User: The target is a bacterial BrnT family toxin: MKLEWDAAKAALNLQKHGVAFEDATRVFLDGGRIESYDGREAYGEDRWATIGQVYTAVLYVVYTVRHEDTIRIISARRALSHEQKQYREANA

The starting binder is a nanobody, numbered sequentially along its chain: QLQLVESGGGLVQAGGSMRLSCAASRNIGNYMMGWHRQAPGKQRELVAKIGGINIYYADSVKGRFTISRDNTKNTVYLQMNSLKVEDTAVYYCAAFDLGRNENYWGQGTQVTVSS

In silico complex, binder last:
Amino acid sequence: MKLEWDAAKAALNLQKHGVAFEDATRVFLDGGRIESYDGREAYGEDRWATIGQVYTAVLYVVYTVRHEDTIRIISARRALSHEQKQYREANA
Amino acid sequence: QLQLVESGGGLVQAGGSMRLSCAASRNIGNYMMGWHRQAPGKQRELVAKIGGINIYYADSVKGRFTISRDNTKNTVYLQMNSLKVEDTAVYYCAAFDLGRNENYWGQGTQVTVSS
């Protein structure tokens, strides 16, 4: 698995949400994470969302899967309370 | 809206094999699907998950259980080999829809492993 992102979008995400994409990559190390297709896009790249734990926070991360198992991070933020509930239920 | 129905459970001898199926009422290609189980007197636990690029197994079942899916049949499978008495539980199929903020659960199928 390779990880990539647009540096300008990472900077905007950090400013907007307080989450660095470098830290957000750790969501993929969480075996308890959940994911589903976020397929509102018609641009030829499918989008996915995942909820997982990074350090003491639960994050909501949007990404695309590129060829050869490359993941491109699009956005990352802290999960809302109902999203955190989904995460807990998926791990119980 | 999404309905999940498990089947394939029953009684099996330790060391044996069993295949569980989970039929979904609609297309499941967009969801991470999971198998969970609840043994008597215990909390429900995750057994396996299958998503777009990820497959996860609990340590207790690695090498013995295999999760798979057939999106053309809207069905998820759990192949269980080398079964142990400790695998006795009600097994539940789950789907996780982050876009609608909903988790869907089946009614469960009993698996009983006799020594």
């Amino acid at each position: 698995m390779k990880l990539e992102w647009d540096a300008a979008k990472a900077a905007l995400n950090l400013q907007k949400h307080g989450v660095a994409f470098e830290d957000a990559t750790r969501v993929f190390l969480d075996g308890g994470r959940i994911e589903s297709y976020d397929g509102r896009e018609a641009y030829g790249e499918d989008r996915w969302a995942t909820i997982g734990q990074v350090y003491t926070a639960v994050l909501y991360v949007v990404y695309t899967v590129r060829h050869e198992d490359t993941i491109r991070i699009i956005s990352a933020r802290r999960a809302l309370s109902h999203e955190q509930k989904q995460y807990r239920e998926a791990n119980a | 809206q999404l309905q999940l129905v498990e089947s394939g459970g029953g009684l099996v001898q330790a060391g044996g094999s069993m295949r569980l199926s989970c039929a979904a009422s609609r297309n499941i290609g967009n969801y991470m699907m999971g198998w969970h189980r609840q043994a008597p007197g215990k909390q429900r636990e995750l057994v396996a998950k299958i998503g777009g690029i990820n497959i996860y197994y609990a340590d207790s079942v690695k090498g013995r259980f295999t999760i798979s899916r057939d999106n053309t049949k809207n069905t998820v499978y759990l192949q269980m080999n080398s079964l142990k008495v400790e695998d006795t539980a009600v097994y539940y199929c789950a789907a996780f829809d982050l876009g609608r903020n909903e988790n869907y659960w089946g009614q469960g199928t009993q698996v009983t492993v006799s020594s």

Advisor: Every structure and effect described here comes from a computed prediction of the interface, not from measurement.

User: True or false: glutamine in place of the binder's Asn103 weakens binding.

Advisor: True, predicted binding is far weaker. Asn103, in the CDR3 loop, hydrogen-bonds to the target's helical Gln86 and Glu89. With glutamine, no reliable complex emerges. The amide is retained, so the extra length may be the difficulty.

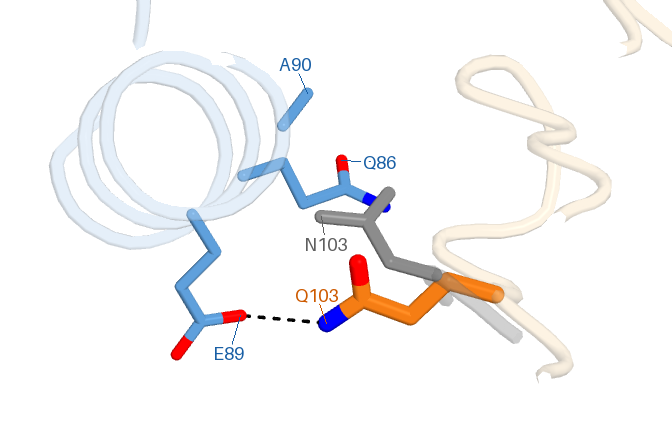
Glutamine (orange) in place of Asn103 (gray), with the target's Gln86, Glu89 and Ala90 in blue. Dashes in these pictures mark polar contacts in a single prediction; the text goes by what most predictions agree on, which may be fewer bonds.

User: Which better describes the candidate with leucine in place of Asn101: stronger than the starting design, or weaker?

Advisor: Much weaker, by prediction. Asn101, also in CDR3, rests against the target's His82 and hydrogen-bonds to it. Leucine is similar in size but nonpolar, and this candidate cannot be placed on the target with confidence.

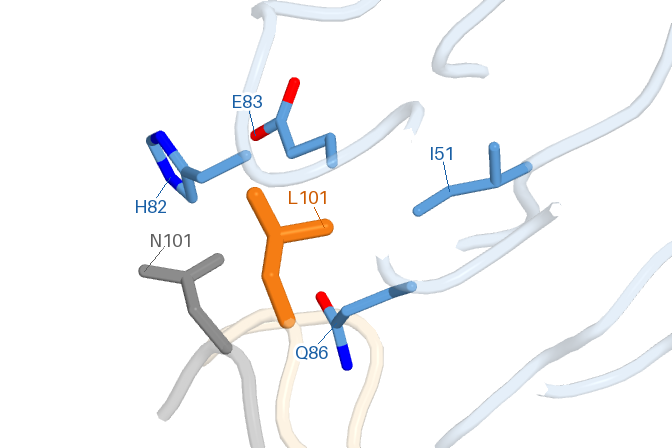
Leucine in place of Asn101, overlaid on the earlier pose near target His82 and Gln86.

User: Compare phenylalanine in place of Asn101 with the starting design: which binds more tightly?

Advisor: The starting design, by a wide predicted margin. A bulky ring replaces the small amide beside the target's His82, and the binding arrangement becomes uncertain.

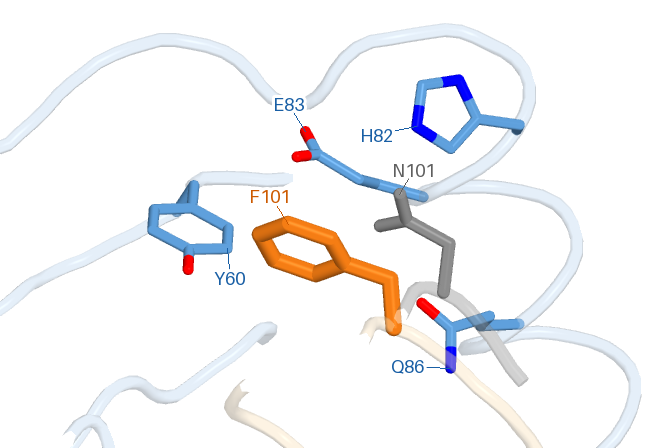
Phenylalanine in place of Asn101, overlaid on the earlier pose near target Tyr60 and His82.

User: True or false: lysine in place of Ile53, together with isoleucine in place of Leu98, weakens binding.

Advisor: True, the computed loss is large. Ile53 in CDR2 touches the target's Val65 and Ile71, while Leu98 in CDR3 lies across target strand residues including Ile34, Ala49 and Ile51. The candidate has no dependable pose. Putting a charge on a hydrophobic patch could be costly, but neither substitution is tested alone.

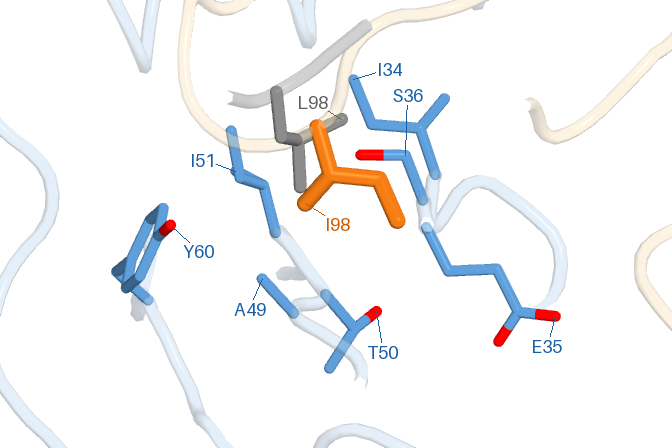
Isoleucine in place of Leu98, overlaid on the earlier pose near target Ile34, Ala49 and Ile51.

User: Is the candidate with serine in place of Asn54 a stronger binder than the running best, or a weaker one?

Advisor: A stronger one in the predictions, and it becomes the running best. Asn54 in CDR2 leans on the target's Arg33 and hydrogen-bonds to its Glu35. Serine gives up the Arg33 contact but bonds to Glu35 through both side chain and backbone. Elsewhere, the binder's Ile53 reaches target Tyr63, and its Asn103 and Trp105 gain contacts with target Glu89. The smaller side chain may let the loop settle more comfortably.

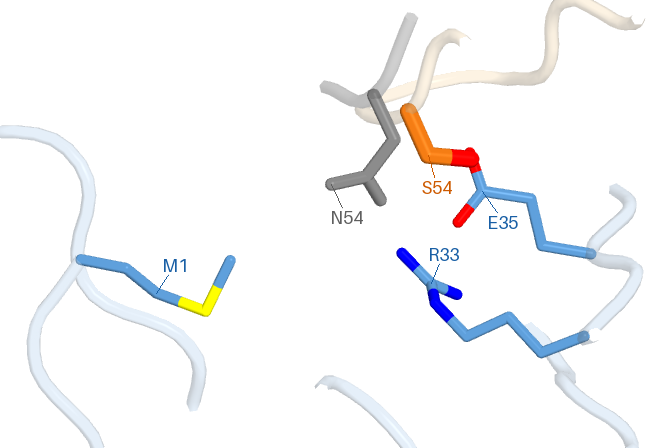
Serine in place of Asn54, with target Met1, Arg33 and Glu35.

User: Which binds more tightly, the running best with Ser54 or a candidate that adds tyrosine in place of Asn101?

Advisor: The running best is predicted to. Here Asn101 touches the target's His82 without a hydrogen bond, and tyrosine does the same. The ring finds no new partner, while the binder's Lys49 stops nestling against target Gly32.

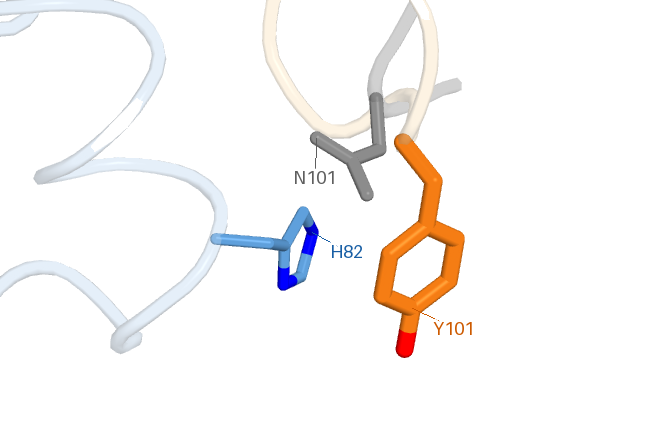
Tyrosine in place of Asn101 beside target His82, with the earlier binder overlaid on the new pose.

User: True or false: phenylalanine in place of Asn101, now alongside Ser54, weakens binding.

Advisor: True, modelled binding falls. This time the complex holds its shape, with phenylalanine touching the target's His82 as asparagine does. However, the binder's Lys49 loses its packing against target Gly32 and its hydrogen bond to target Asn91, suggesting that the ring shifts how the binder sits.

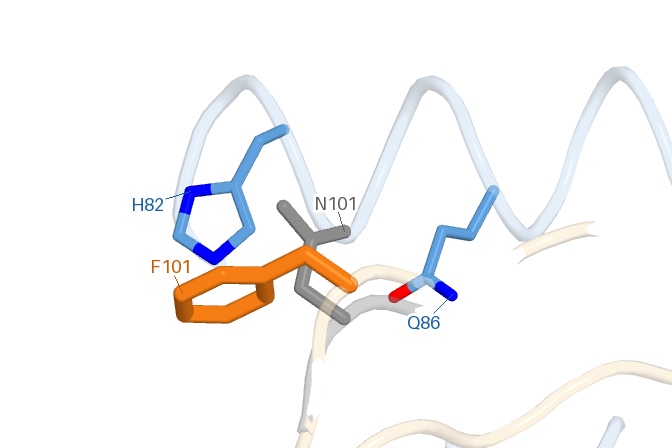
Phenylalanine in place of Asn101, with target His82 and Gln86.

User: Does phenylalanine in place of Asn30 give a stronger binder or a weaker one?

Advisor: Neither; predicted binding is about equal, and Asn30 stays. Either residue at this CDR1 position lies against the target's Tyr37 and shares a backbone hydrogen bond with it, which may explain the tolerance. A backbone bond gained between the binder's Met32 and target Glu35 brings no evident advantage.

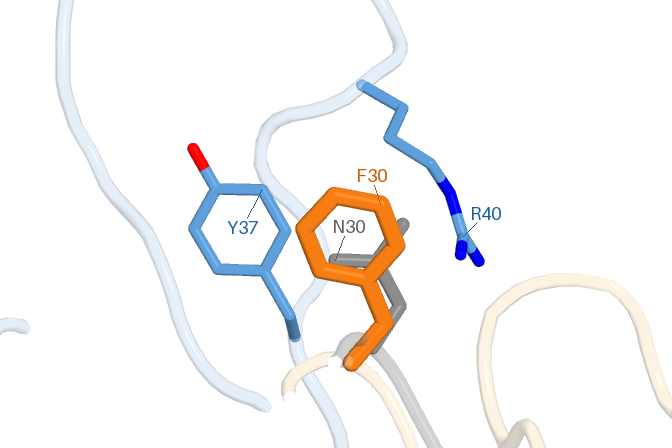
Phenylalanine in place of Asn30, with target Tyr37 and Arg40.

User: Set proline in place of Met32 against the running best: which binds more tightly?

Advisor: The running best, by a large computed margin. Met32 in CDR1 lies along the target's strand at Ile34 and Glu35, whereas the proline candidate finds no convincing fit. Proline restricts the backbone and lacks an amide hydrogen, both probably unhelpful beside a strand.

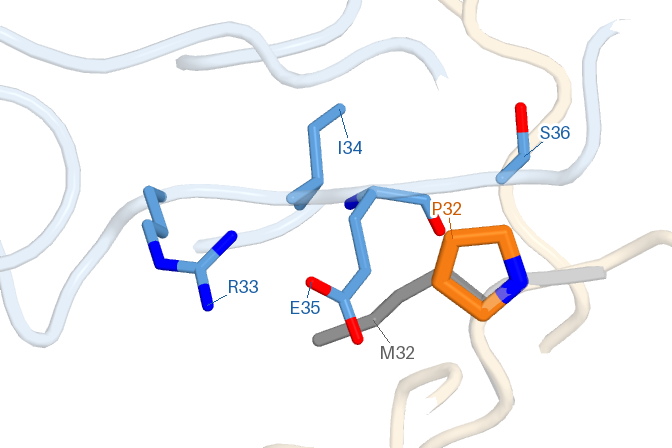
Proline in place of Met32, overlaid on the earlier pose near target Ile34 and Glu35.

User: True or false: glutamate in place of Phe96, with isoleucine in place of Leu98, weakens binding.

Advisor: True, expected binding drops sharply, leaving no trustworthy pose. Phe96 in CDR3 contacts the target's Glu89 and Ala90, and Leu98 covers the target's Ile34 and Ile51. Glutamate might be repelled by Glu89, though the effects of the two substitutions cannot be separated.

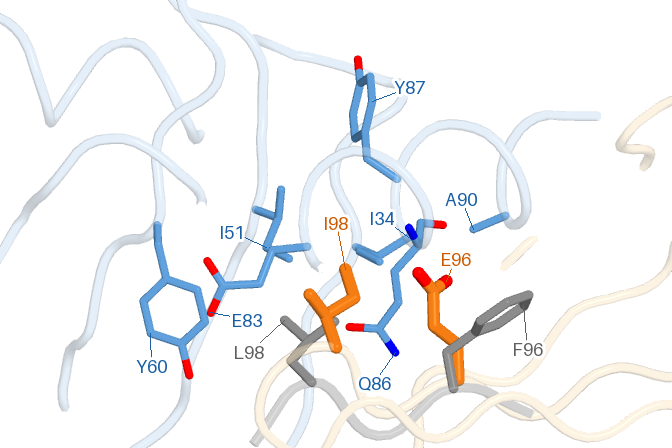
Glutamate in place of Phe96 and isoleucine in place of Leu98, overlaid on the earlier pose near target Ile34, Ile51 and Ala90.

User: With Ser54 present, is leucine in place of Asn101 stronger or weaker than the running best?

Advisor: Far weaker, as modelled. Leucine keeps the contact with target His82, but the binder's Lys49 loses its packing against target Gly32 and its bond to Asn91. The binder's Ser54 also trades its backbone bond to target Glu35 for a bond to Arg33. These shifts do not readily explain so large a loss.

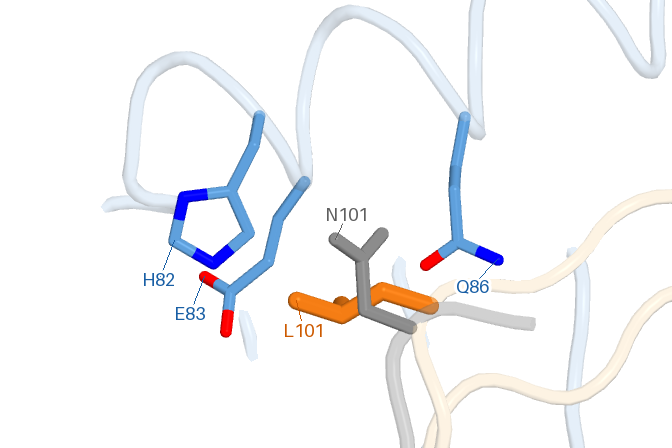
Leucine in place of Asn101, with target His82, Glu83 and Gln86.

User: Compare threonine in place of Lys49 with the running best: which holds the target more tightly?

Advisor: The running best is predicted to, by far. Lys49 in CDR2 hydrogen-bonds to the target's backbone at Gly31, Gly32 and Arg33, and to its Asn91. Threonine is probably too short to reach them, and no clear binding mode appears.

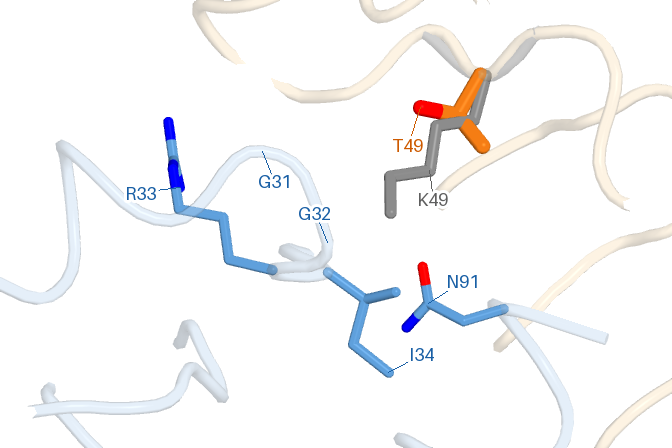
Threonine in place of Lys49, overlaid on the earlier pose near target Gly31, Gly32 and Arg33.

User: True or false: tyrosine in place of Leu98 makes a weaker binder.

Advisor: True, much weaker by prediction. Leu98 fits against the target's Ile34, Ala49 and Ile51 while its backbone bonds to target Ser36. Tyrosine leaves the docking uncertain, perhaps because its ring is too large for that space.

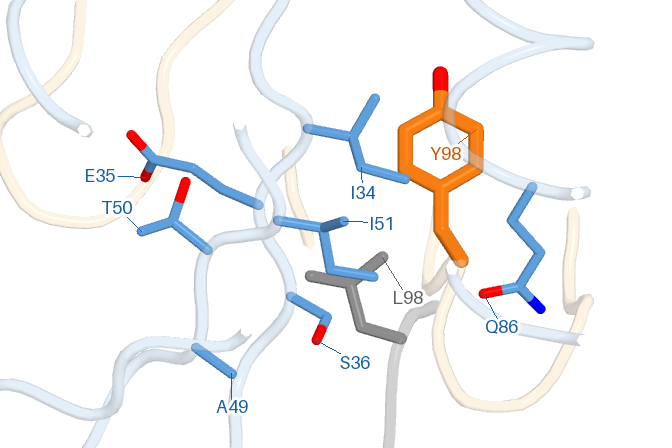
Tyrosine in place of Leu98, with target Ile34, Ser36, Ala49 and Ile51.

User: Which describes glutamine in place of Lys49: stronger or weaker?

Advisor: Weaker, with a large computed loss and no reliable pose. Glutamine can donate hydrogen bonds, but it is shorter than lysine and neutral. The target's backbone from Gly31 to Arg33 may need lysine's reach, its charge or both.

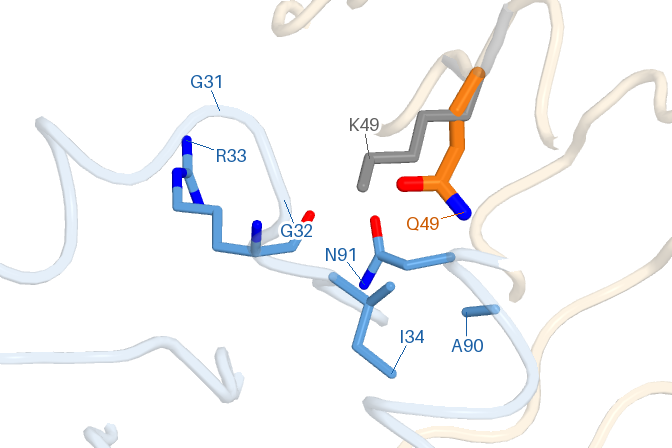
Glutamine in place of Lys49, overlaid on the earlier pose near target Gly31, Arg33 and Asn91.

User: Which binds more tightly, the running best or a candidate with proline in place of Met32 and serine in place of Asn103?

Advisor: The running best, and the predicted gap is wide. It uses Met32 against the target's Ile34 and Glu35, and Asn103 against the target's Gln86 and Glu89; the candidate cannot be positioned reliably. Proline alone is already very damaging, so this says little about serine.

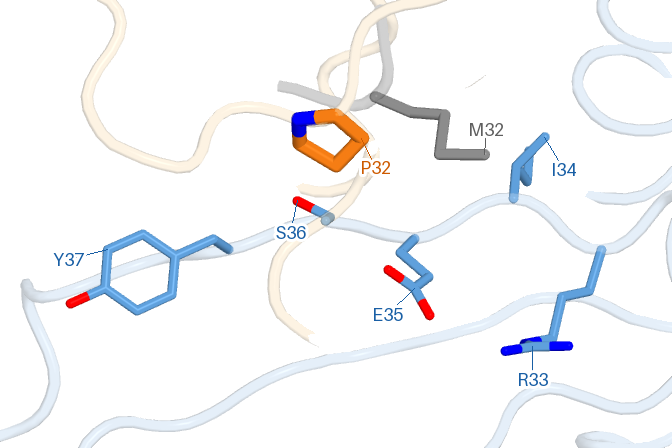
Proline in place of Met32, with target Ile34, Glu35 and Ser36.

User: True or false: arginine in place of Gly52, with valine in place of Leu98, weakens binding.

Advisor: False, predicted binding strengthens, and both substitutions join Ser54 in the running best. Arg52 in CDR2 keeps glycine's backbone bond to target Glu35 and adds packing against the target's Trp48 and Val65. Val98 retains the bond to target Ser36 and most of leucine's contacts, leaving the target's Thr50 and touching its Ser36 and Tyr60. Among other gains, the binder's Ile53 meets target Phe28, and its Gly99 backbone bonds to target Gln86. Fuller packing is a plausible cause, but neither substitution can take the credit alone.

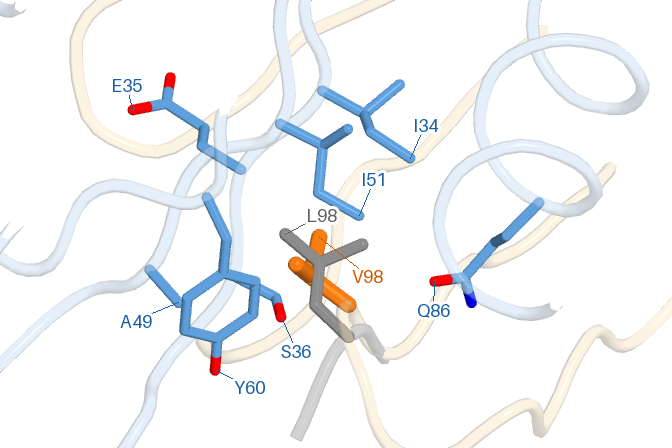
Valine in place of Leu98, with target Ile34, Ser36, Ile51 and Tyr60.

User: Is isoleucine in place of Lys49 stronger or weaker than this new running best?

Advisor: Far weaker, according to the predictions. Here Lys49 hydrogen-bonds to the target's Gly31 backbone and Asn91, and rests against its Gly32 and Ile34. Isoleucine's side chain cannot form those bonds, and no credible complex results.

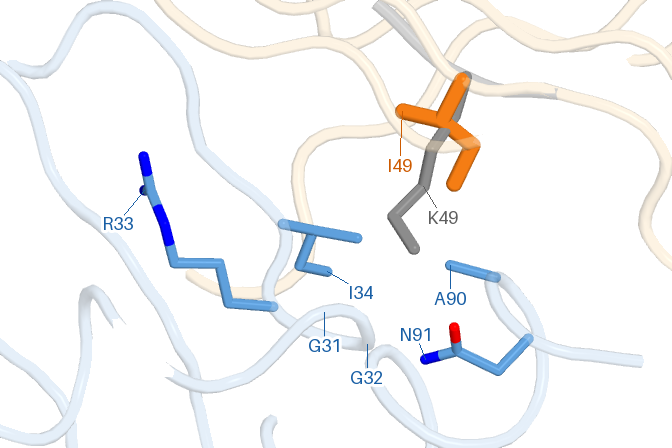
Isoleucine in place of Lys49, overlaid on the earlier pose near target Gly31, Ile34 and Asn91.

User: Compare glutamine in place of Met32 with the running best: which binds more tightly?

Advisor: The glutamine candidate, by a large predicted margin, so it becomes the running best. Gln32 keeps methionine's packing against the target's Ile34 and Glu35 and the backbone bond to Glu35, and adds a hydrogen bond to the target's Arg33 backbone. The binder's Lys49 regains bonds to the target's backbone at Gly32 and Arg33, and its Phe96 meets target Ile34, although framework residues His36 and Leu46 lose contacts with the target's C-terminal end. Glutamine seems to offer methionine's reach with a polar tip suited to the exposed backbone.

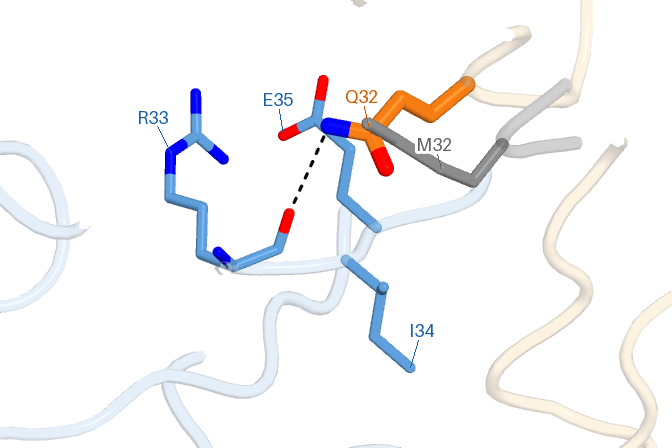
Glutamine in place of Met32, with target Arg33, Ile34 and Glu35.

User: True or false: leucine in place of Asn103 weakens binding.

Advisor: True, computed binding falls steeply. In the running best, Asn103 hydrogen-bonds to both the backbone and side chain of the target's Gln86. Leucine has a similar shape without the polar atoms, which may be why its pose is unresolved.

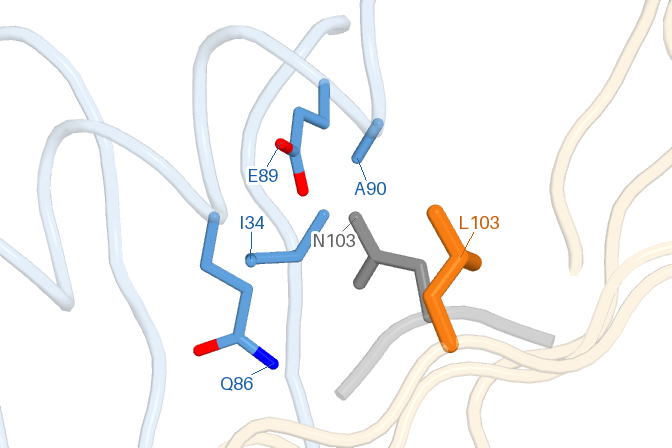
Leucine in place of Asn103, with target Gln86, Glu89 and Ala90.

User: Which candidate is best overall?

Advisor: The one carrying Gln32, Arg52, Ser54 and Val98. Its interface is confidently modelled, and it is predicted to bind far better than the starting design.

Its sequence is: QLQLVESGGGLVQAGGSMRLSCAASRNIGNYQMGWHRQAPGKQRELVAKIGRISIYYADSVKGRFTISRDNTKNTVYLQMNSLKVEDTAVYYCAAFDVGRNENYWGQGTQVTVSS

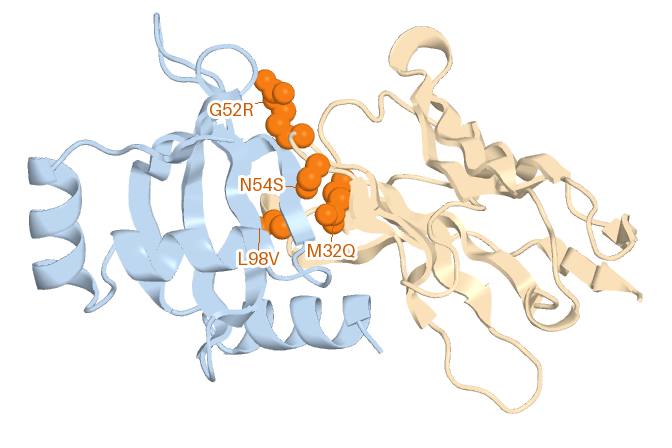
The whole final complex, with the target pale blue, the binder pale orange and the side chains that differ from the start as orange spheres.

User: What does this target want from a binder?

Advisor: The predictions favor hydrogen bonds along the target's loop and strand from Gly31 to Tyr37. On the binder, that means glutamine at 32, a long, positively charged lysine at 49 and a small, polar serine at 54. Position 30 bonds through its backbone and accepts asparagine or phenylalanine.

Around those bonds, they favor close packing: the binder's Ile53 against target Phe28, Val65 and Ile71, and its Phe96 against target Ile34 and Ala90, though neither position is varied alone. The binder's long Arg52 and compact Val98 are favored as a pair. Facing the target's helix at His82 and Gln86, the small amides of Asn101 and Asn103 fare better than every replacement tried.

The predictions argue against proline at binder position 32, shorter neutral residues at 49, tyrosine at 98, leucine or aromatic rings at 101, and glutamine or leucine at 103. Lysine at 53 and glutamate at 96 also look risky, but each appears only alongside isoleucine at 98.